# Mutating a helical minibinder against the VapC ribonuclease

The starting design is a 64-residue minibinder that lays its fourth helix across the VapC ribonuclease from Rhodothermales.

Target: MSVSAYLLDTGPLVALLNQRDRYHHWAVRTIDALEAPLLTCESVVSEAWFLVRRGGGNPLRLLELLHVLDVNVMPAWSPRLEAILRRYADRISVADASLLALAEAEKGRIVVTTDRDDFTVYRIHRRQVVPTLMPPD

Starting binder: LEAMFKQPIFKQALKFYKSSKNAEEMEKKVAKYAKENGLDSPDDQAFLTVTVLYFRREFRKRDA

Computed backbone of the complex, before any changes:
Amino acid sequence: MSVSAYLLDTGPLVALLNQRDRYHHWAVRTIDALEAPLLTCESVVSEAWFLVRRGGGNPLRLLELLHVLDVNVMPAWSPRLEAILRRYADRISVADASLLALAEAEKGRIVVTTDRDDFTVYRIHRRQVVPTLMPPD
Amino acid sequence: LEAMFKQPIFKQALKFYKSSKNAEEMEKKVAKYAKENGLDSPDDQAFLTVTVLYFRREFRKRDA
């Protein structure tokens, strides 16, 4: 069985760009091993840009990372995204909802994230926890 | 963006790609180089690592 793509959340992107991030080494090893296409979306890029800048880093490195690793920034705004936002309006970010919408739109997509607490709550297809790749506890 | 491929960082990353058999060995070499050369910024060290990942992934594609 093959994975069709990996959807990169904000955490892994920020971790790759900061040697002292708690998850830096996990992110490096994880990305090194992934053989399917790497995807993200604009809302995730927006969050990552803000966090890198707030952390004192150079956010232009994010642009270079997306280019170097051939990360495809997918259009995510859709009726599917809007339905997810309505379902979880009291807690979900647009970035998380966007990744859920992209994961629901095509089988074989796996969300790569460091945010275990949030992604264990959200459901796609009304019932299923989205497939994830996370650092070990 | 095109100018970043001319940067010395890409030349150094290629050296680490060629001299490292796996990601763990690569990370250790990057860390040693950063310490010895005053590359103290966590984002500069991290980006050197990302650049080595580029070579590891790109050449793996060509071998497949």

Midway along that helix, binder V50 meets target L16, L65 and L69, while binder L53 rests against target V28, I31 and D32. Salt bridges flank this hydrophobic center, from binder D44 to target R61 and from binder R56 and R60 to target D32. Helices 1 to 3 touch the edges.

All structures and outcomes here come from computation, so no affinity has been measured. Mutations are always in the binder, and each trial is built from the incumbent, the best design so far.

## The center and the rim

Trial 1 is the T49→L, V50→R variant. Predicted verdict: a greatly impaired binder. T49 had touched target V28 and V50 the leucine patch, but the variant cannot be placed reliably. Pushing a charge among those leucines is a plausible cause, though T49→L may contribute.

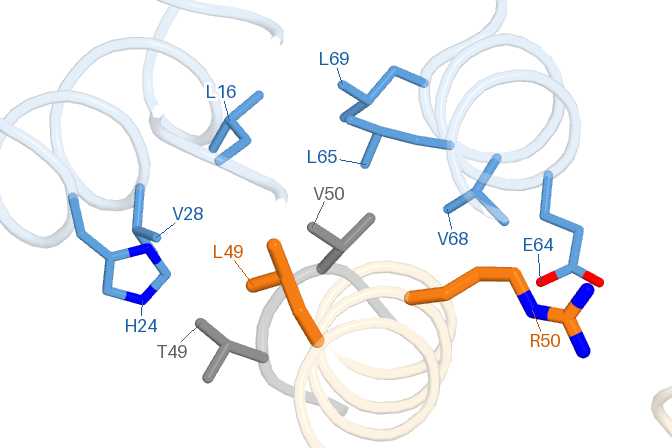
V50→R and T49→L by target L16, V28, L65 and L69, with old side chains gray, new ones orange and target residues blue. In every panel, a dashed line is a polar contact in that particular model; some don't hold up in repeat predictions, and the text doesn't count them.

Swap in M4→K and D40→E for trial 2, and predicted binding ends up about level with the incumbent. M4's contact with target E64 and V68 gives way to a lysine grazing H67, and position 40 loses its faint touch on target R20. These rim contacts seem to matter little. Neither mutation is kept.

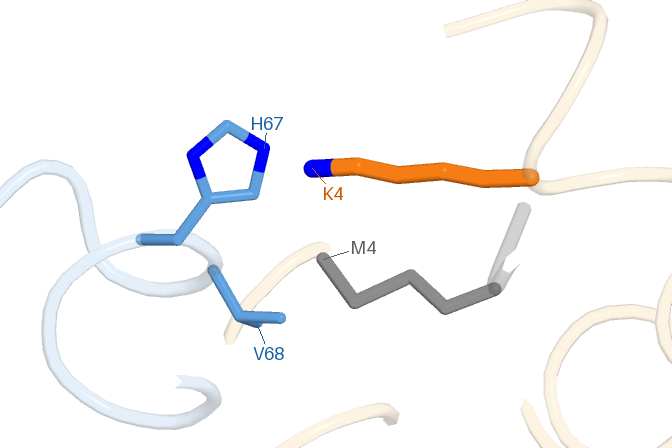
M4→K near target H67 and V68, with the old binder overlaid on the new pose.

In trial 3, S19→E, K29→L and A64→Q probably improve binding, and this becomes the incumbent. Binder positions 19 and 29 have no stable target contact before or after, and Q64 only brushes target E35. The contacts don't explain the gain.

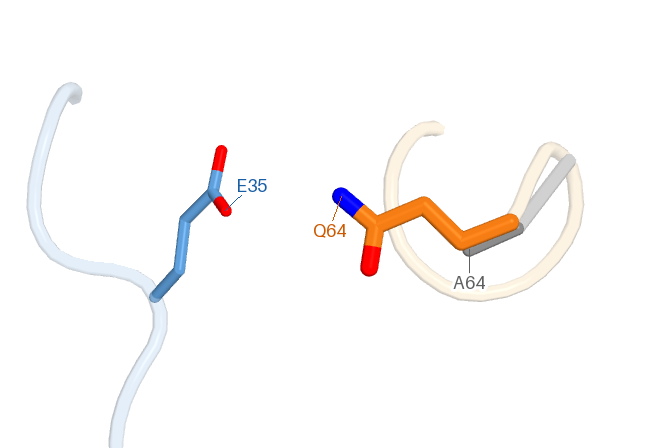
A64→Q beside target E35.

## Along helix 4

For trial 4, D44→R, A46→S and R57→N make the binder bind worse in the model. D44's salt bridge to target R61 disappears, as do R57's hydrogen bonds to the backbone of target I31 and L34. S46 keeps target L17 but trades N18 for R61 as the pose shifts. The lost polar contacts may account for the drop, and an arginine at 44 could also repel target R61.

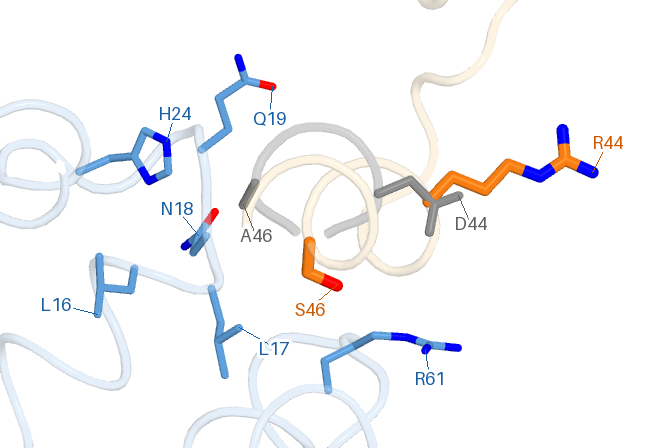
A46→S and D44→R near target L17, N18 and R61.

After E24→Q, A46→F and Q64→V in trial 5, the binder is expected to show roughly the incumbent's affinity, and the incumbent stays. F46 keeps target L17 and reaches R61, E64 and L65, while binder positions 24 and 64 loosen their contacts. The shifted pose also costs E27 its salt bridge to target R29 and P42 its backbone hydrogen bond to target Q19, so gains and losses may cancel.

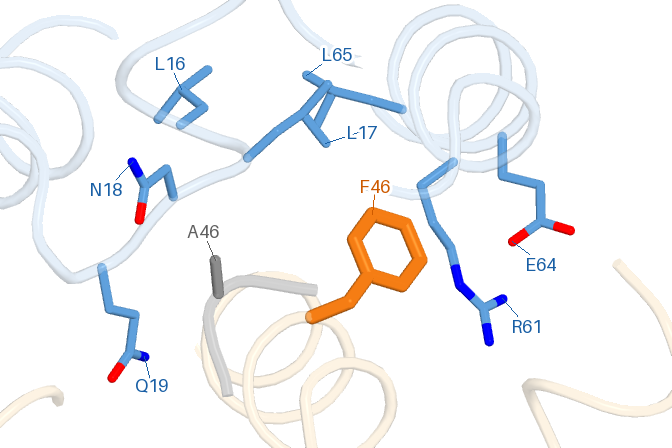
A46→F among target L17, R61, E64 and L65.

The trial 6 variant carries P42→A and L53→K, and is predicted to be by far the weaker binder. No dependable pose emerges. P42 had sat by target Q19 and R20, and L53 against target V28, I31 and D32. Lysine might pair with D32, but it probably suits the hydrophobic neighbors poorly.

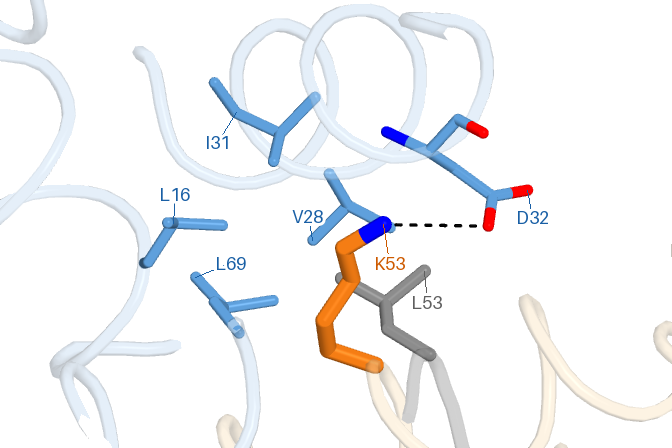
L53→K by target V28, I31 and D32.

Trial 7 is the E24→K, E27→D, V50→Y variant. Predicted verdict: an impaired binder. K24 and D27 lose touch with the target, ending E27's hydrogen bond to target H25 and salt bridge to R29. Y50 keeps target L65 but leaves L16 and L69, and hydrogen-bonds to R61 and E64 in a shifted pose. The ring may be too large for the valine's site.

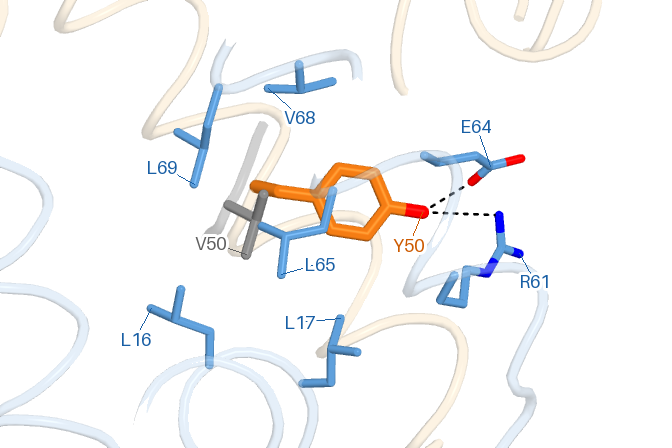
V50→Y among target L16, R61, E64, L65 and L69.

Swap in F10→L and V50→T for trial 8, and modelled binding is much like the incumbent's, so neither is kept. Position 10 gives up only a glancing contact with target V68. T50 retains just L65 of the target's leucine patch. Threonine is branched and sized like valine, which may be why it is tolerated.

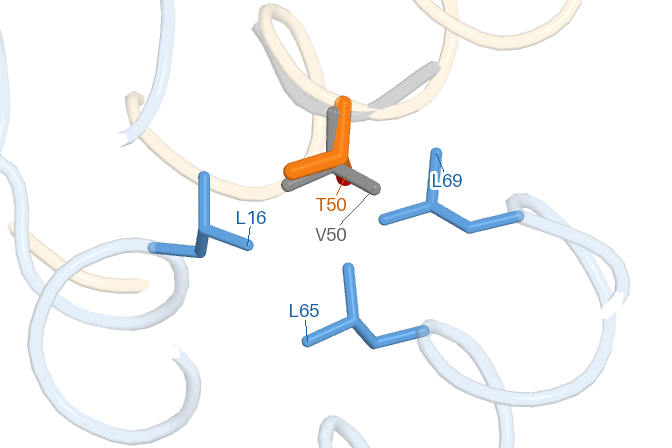
V50→T facing target L16, L65 and L69.

## Helix 3 and its neighbors on helix 4

In trial 9, E27→K, P42→S and A46→K probably impair binding severely. K27 loses target H25, V28 and R29, S42 loses target Q19 and R20, and the pose shifts. K46 lies against target L17 and R61. Both lysines occupy positions near target arginines, so repulsion is a reasonable suspect.

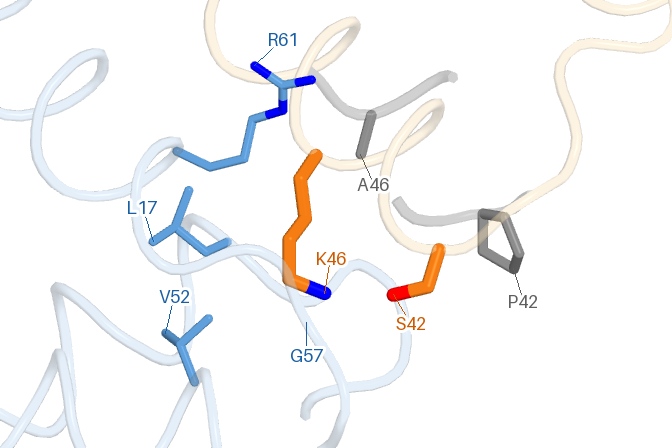
A46→K and P42→S near target L17, G57 and R61, with the old binder overlaid on the new pose.

For trial 10, E27→Y, Q45→F and R56→D make predicted binding far worse. The binder adopts a different pose, with Y27 and F45 against target S46 and W49. Gone are E27's salt bridge to target R29, Q45's hydrogen bond to target Q19 and R56's salt bridge to target D32. In the old pose, D56 would face a like charge, which may help displace the binder.

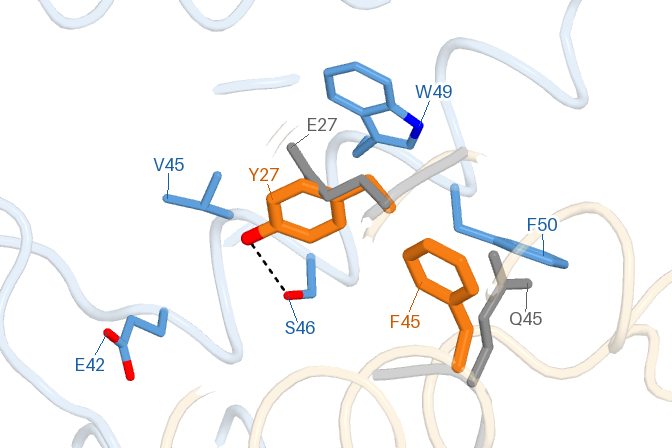
E27→Y and Q45→F near target S46, W49 and F50, with the old binder overlaid on the new pose.

After M26→I and L53→Y in trial 11, the model shows a large loss in affinity. M26 had only skimmed target V28, and I26 makes no lasting contact. Y53 still meets target V28 and D32 but loses I31, while binder A23, E24 and E27 shed contacts. The bulkier ring may be prying that edge apart.

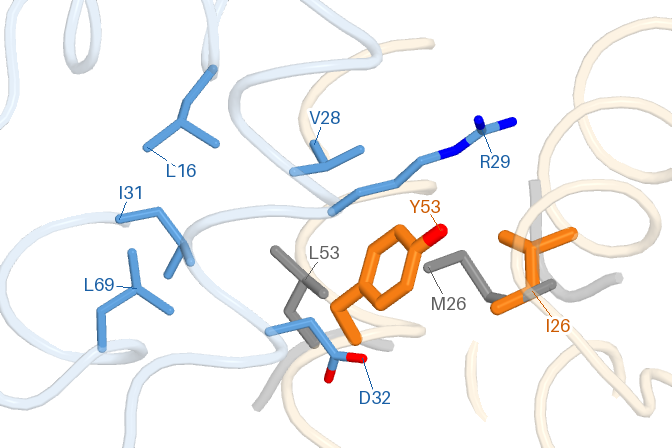
L53→Y and M26→I near target V28, I31 and D32.

## Helix 4 and the target's Q19 loop

The trial 12 variant carries P42→W, A46→W and R56→N, and is predicted to be much the weaker binder. The model finds no convincing placement. Tryptophans may crowd the spots that proline and alanine filled along target L17 to R20, and asparagine cannot reproduce R56's salt bridge to target D32.

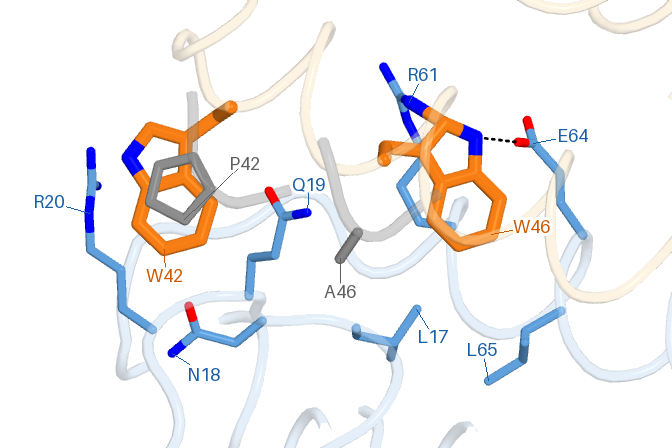
A46→W and P42→W by target L17, N18, Q19 and R20.

Trial 13 is the P42→S, V50→F variant. Predicted verdict: a severely impaired binder. The pose shifts, and S42 swaps target Q19 and R20 for faint contacts with L17 and the G56 to N58 loop. F50 leaves the leucine patch and just grazes target E64 and V68. As with tyrosine, size looks like a problem at 50, though the serine may share the blame.

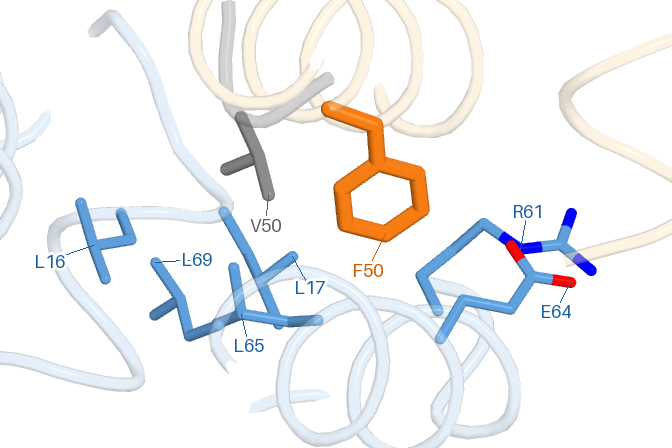
V50→F near target L16, E64, L65 and L69.

Swap in A46→L and L53→E for trial 14, and the binder ends up far weaker by prediction. In a shifted pose, L46 touches target L17, G57 and R61. E53 leaves target V28 and I31 for V68 and L69, and sits close to D32. An acid among hydrophobic residues and beside another acid is the likelier culprit.

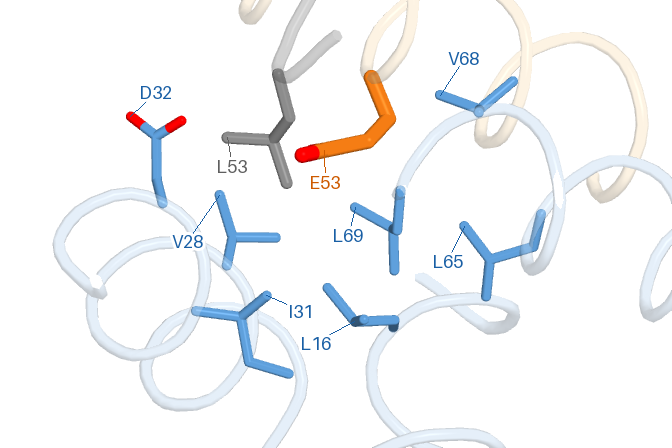
L53→E near target V28, D32, V68 and L69.

In trial 15, M26→Y and P42→I probably improve binding, giving a new incumbent. Y26 has no stable target contact. I42 gives up the backbone hydrogen bond to target Q19 but lies against N18 and R20, and the backbone of binder D40 now hydrogen-bonds to R20. Isoleucine may offer this loop a better surface, though its effect isn't isolated. The shifted pose also sheds contacts from binder A23, E24 and E27, so losing those cannot by itself explain the earlier drops.

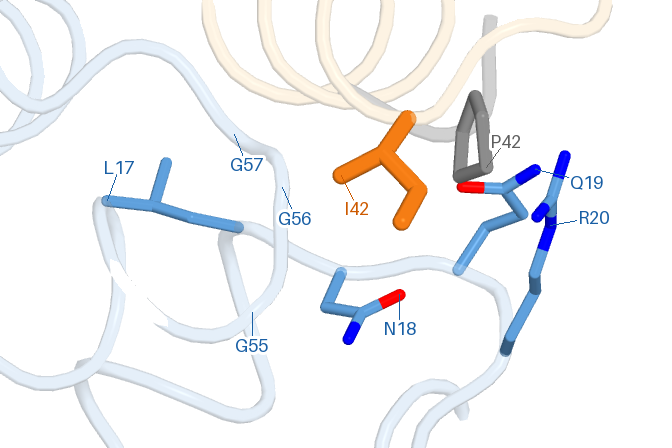
P42→I beside target N18, Q19 and R20.

## Around target R61 and E64

For trial 16, M4→L, Q45→E and A46→Y make the binder bind far worse in the model. L4 holds target E64 and V68 more loosely than methionine did, while E45 keeps target Q19. Y46 retains target L17 and R61 and adds hydrogen bonds to E64 and the R61 backbone. However, binder D40 and I42 lose the N18 to R20 loop, and binder E27 approaches the like-charged target D32. Those costs seem to outweigh the new bonds.

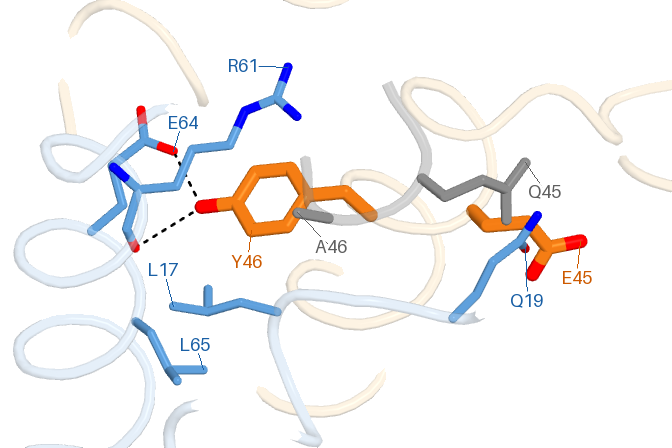
A46→Y and Q45→E near target L17, Q19, R61 and E64.

After Q7→D, Y26→M and D44→S in trial 17, the binder shows a predicted gain in affinity, and all three are kept. D7 loses Q7's hydrogen bond to target E64. Positions 26 and 44 make no lasting contact either way, since D44 had already parted from target R61. The contacts leave this gain unexplained.

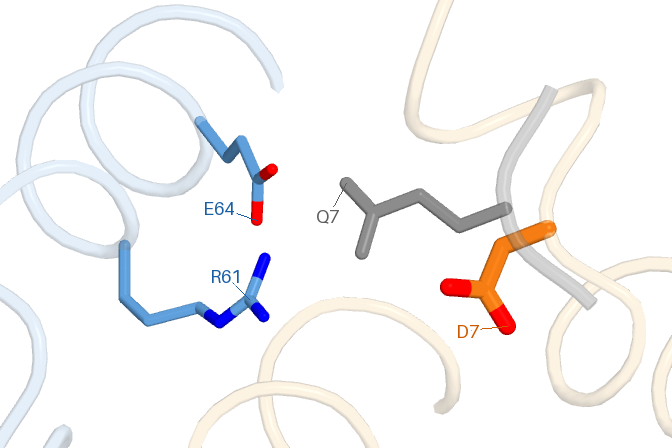
Q7→D near target R61 and E64.

## The interface as a whole

The trial 17 design is the best overall, with a confidently modelled interface and predicted binding far better than the start's. It carries Q7→D, S19→E, K29→L, P42→I, D44→S and A64→Q, with position 26 back to methionine.

Final binder: LEAMFKDPIFKQALKFYKESKNAEEMEKLVAKYAKENGLDSIDSQAFLTVTVLYFRREFRKRDQ

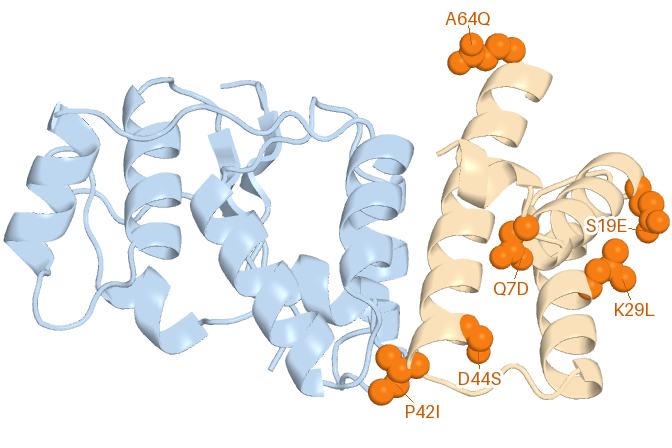
The final complex, with the target pale blue, the binder pale orange and side chains that differ from the start as orange spheres.

The predictions favor an interface carried by helix 4, though every trial combines mutations, so single-position preferences are inferences. At binder position 50 they favor a small branched residue, valine or threonine, facing target L65. At 53 they favor leucine, which ends up against target D32 and L69. Binder F47 and Y54, never varied, cover target R61, E64 and V68. Alanine suits 46, beside target L17, with phenylalanine tolerated in one combination, and isoleucine suits 42, against target N18 and R20.

Complementary charges belong at the ends of the helix: binder D43 pairs with target R61, and binder R56 and R60 with target D32. The predictions argue against charged or aromatic replacements at 50 and 53, against giving up R56, and against gaining new hydrogen bonds at the expense of the helix's fit along the target.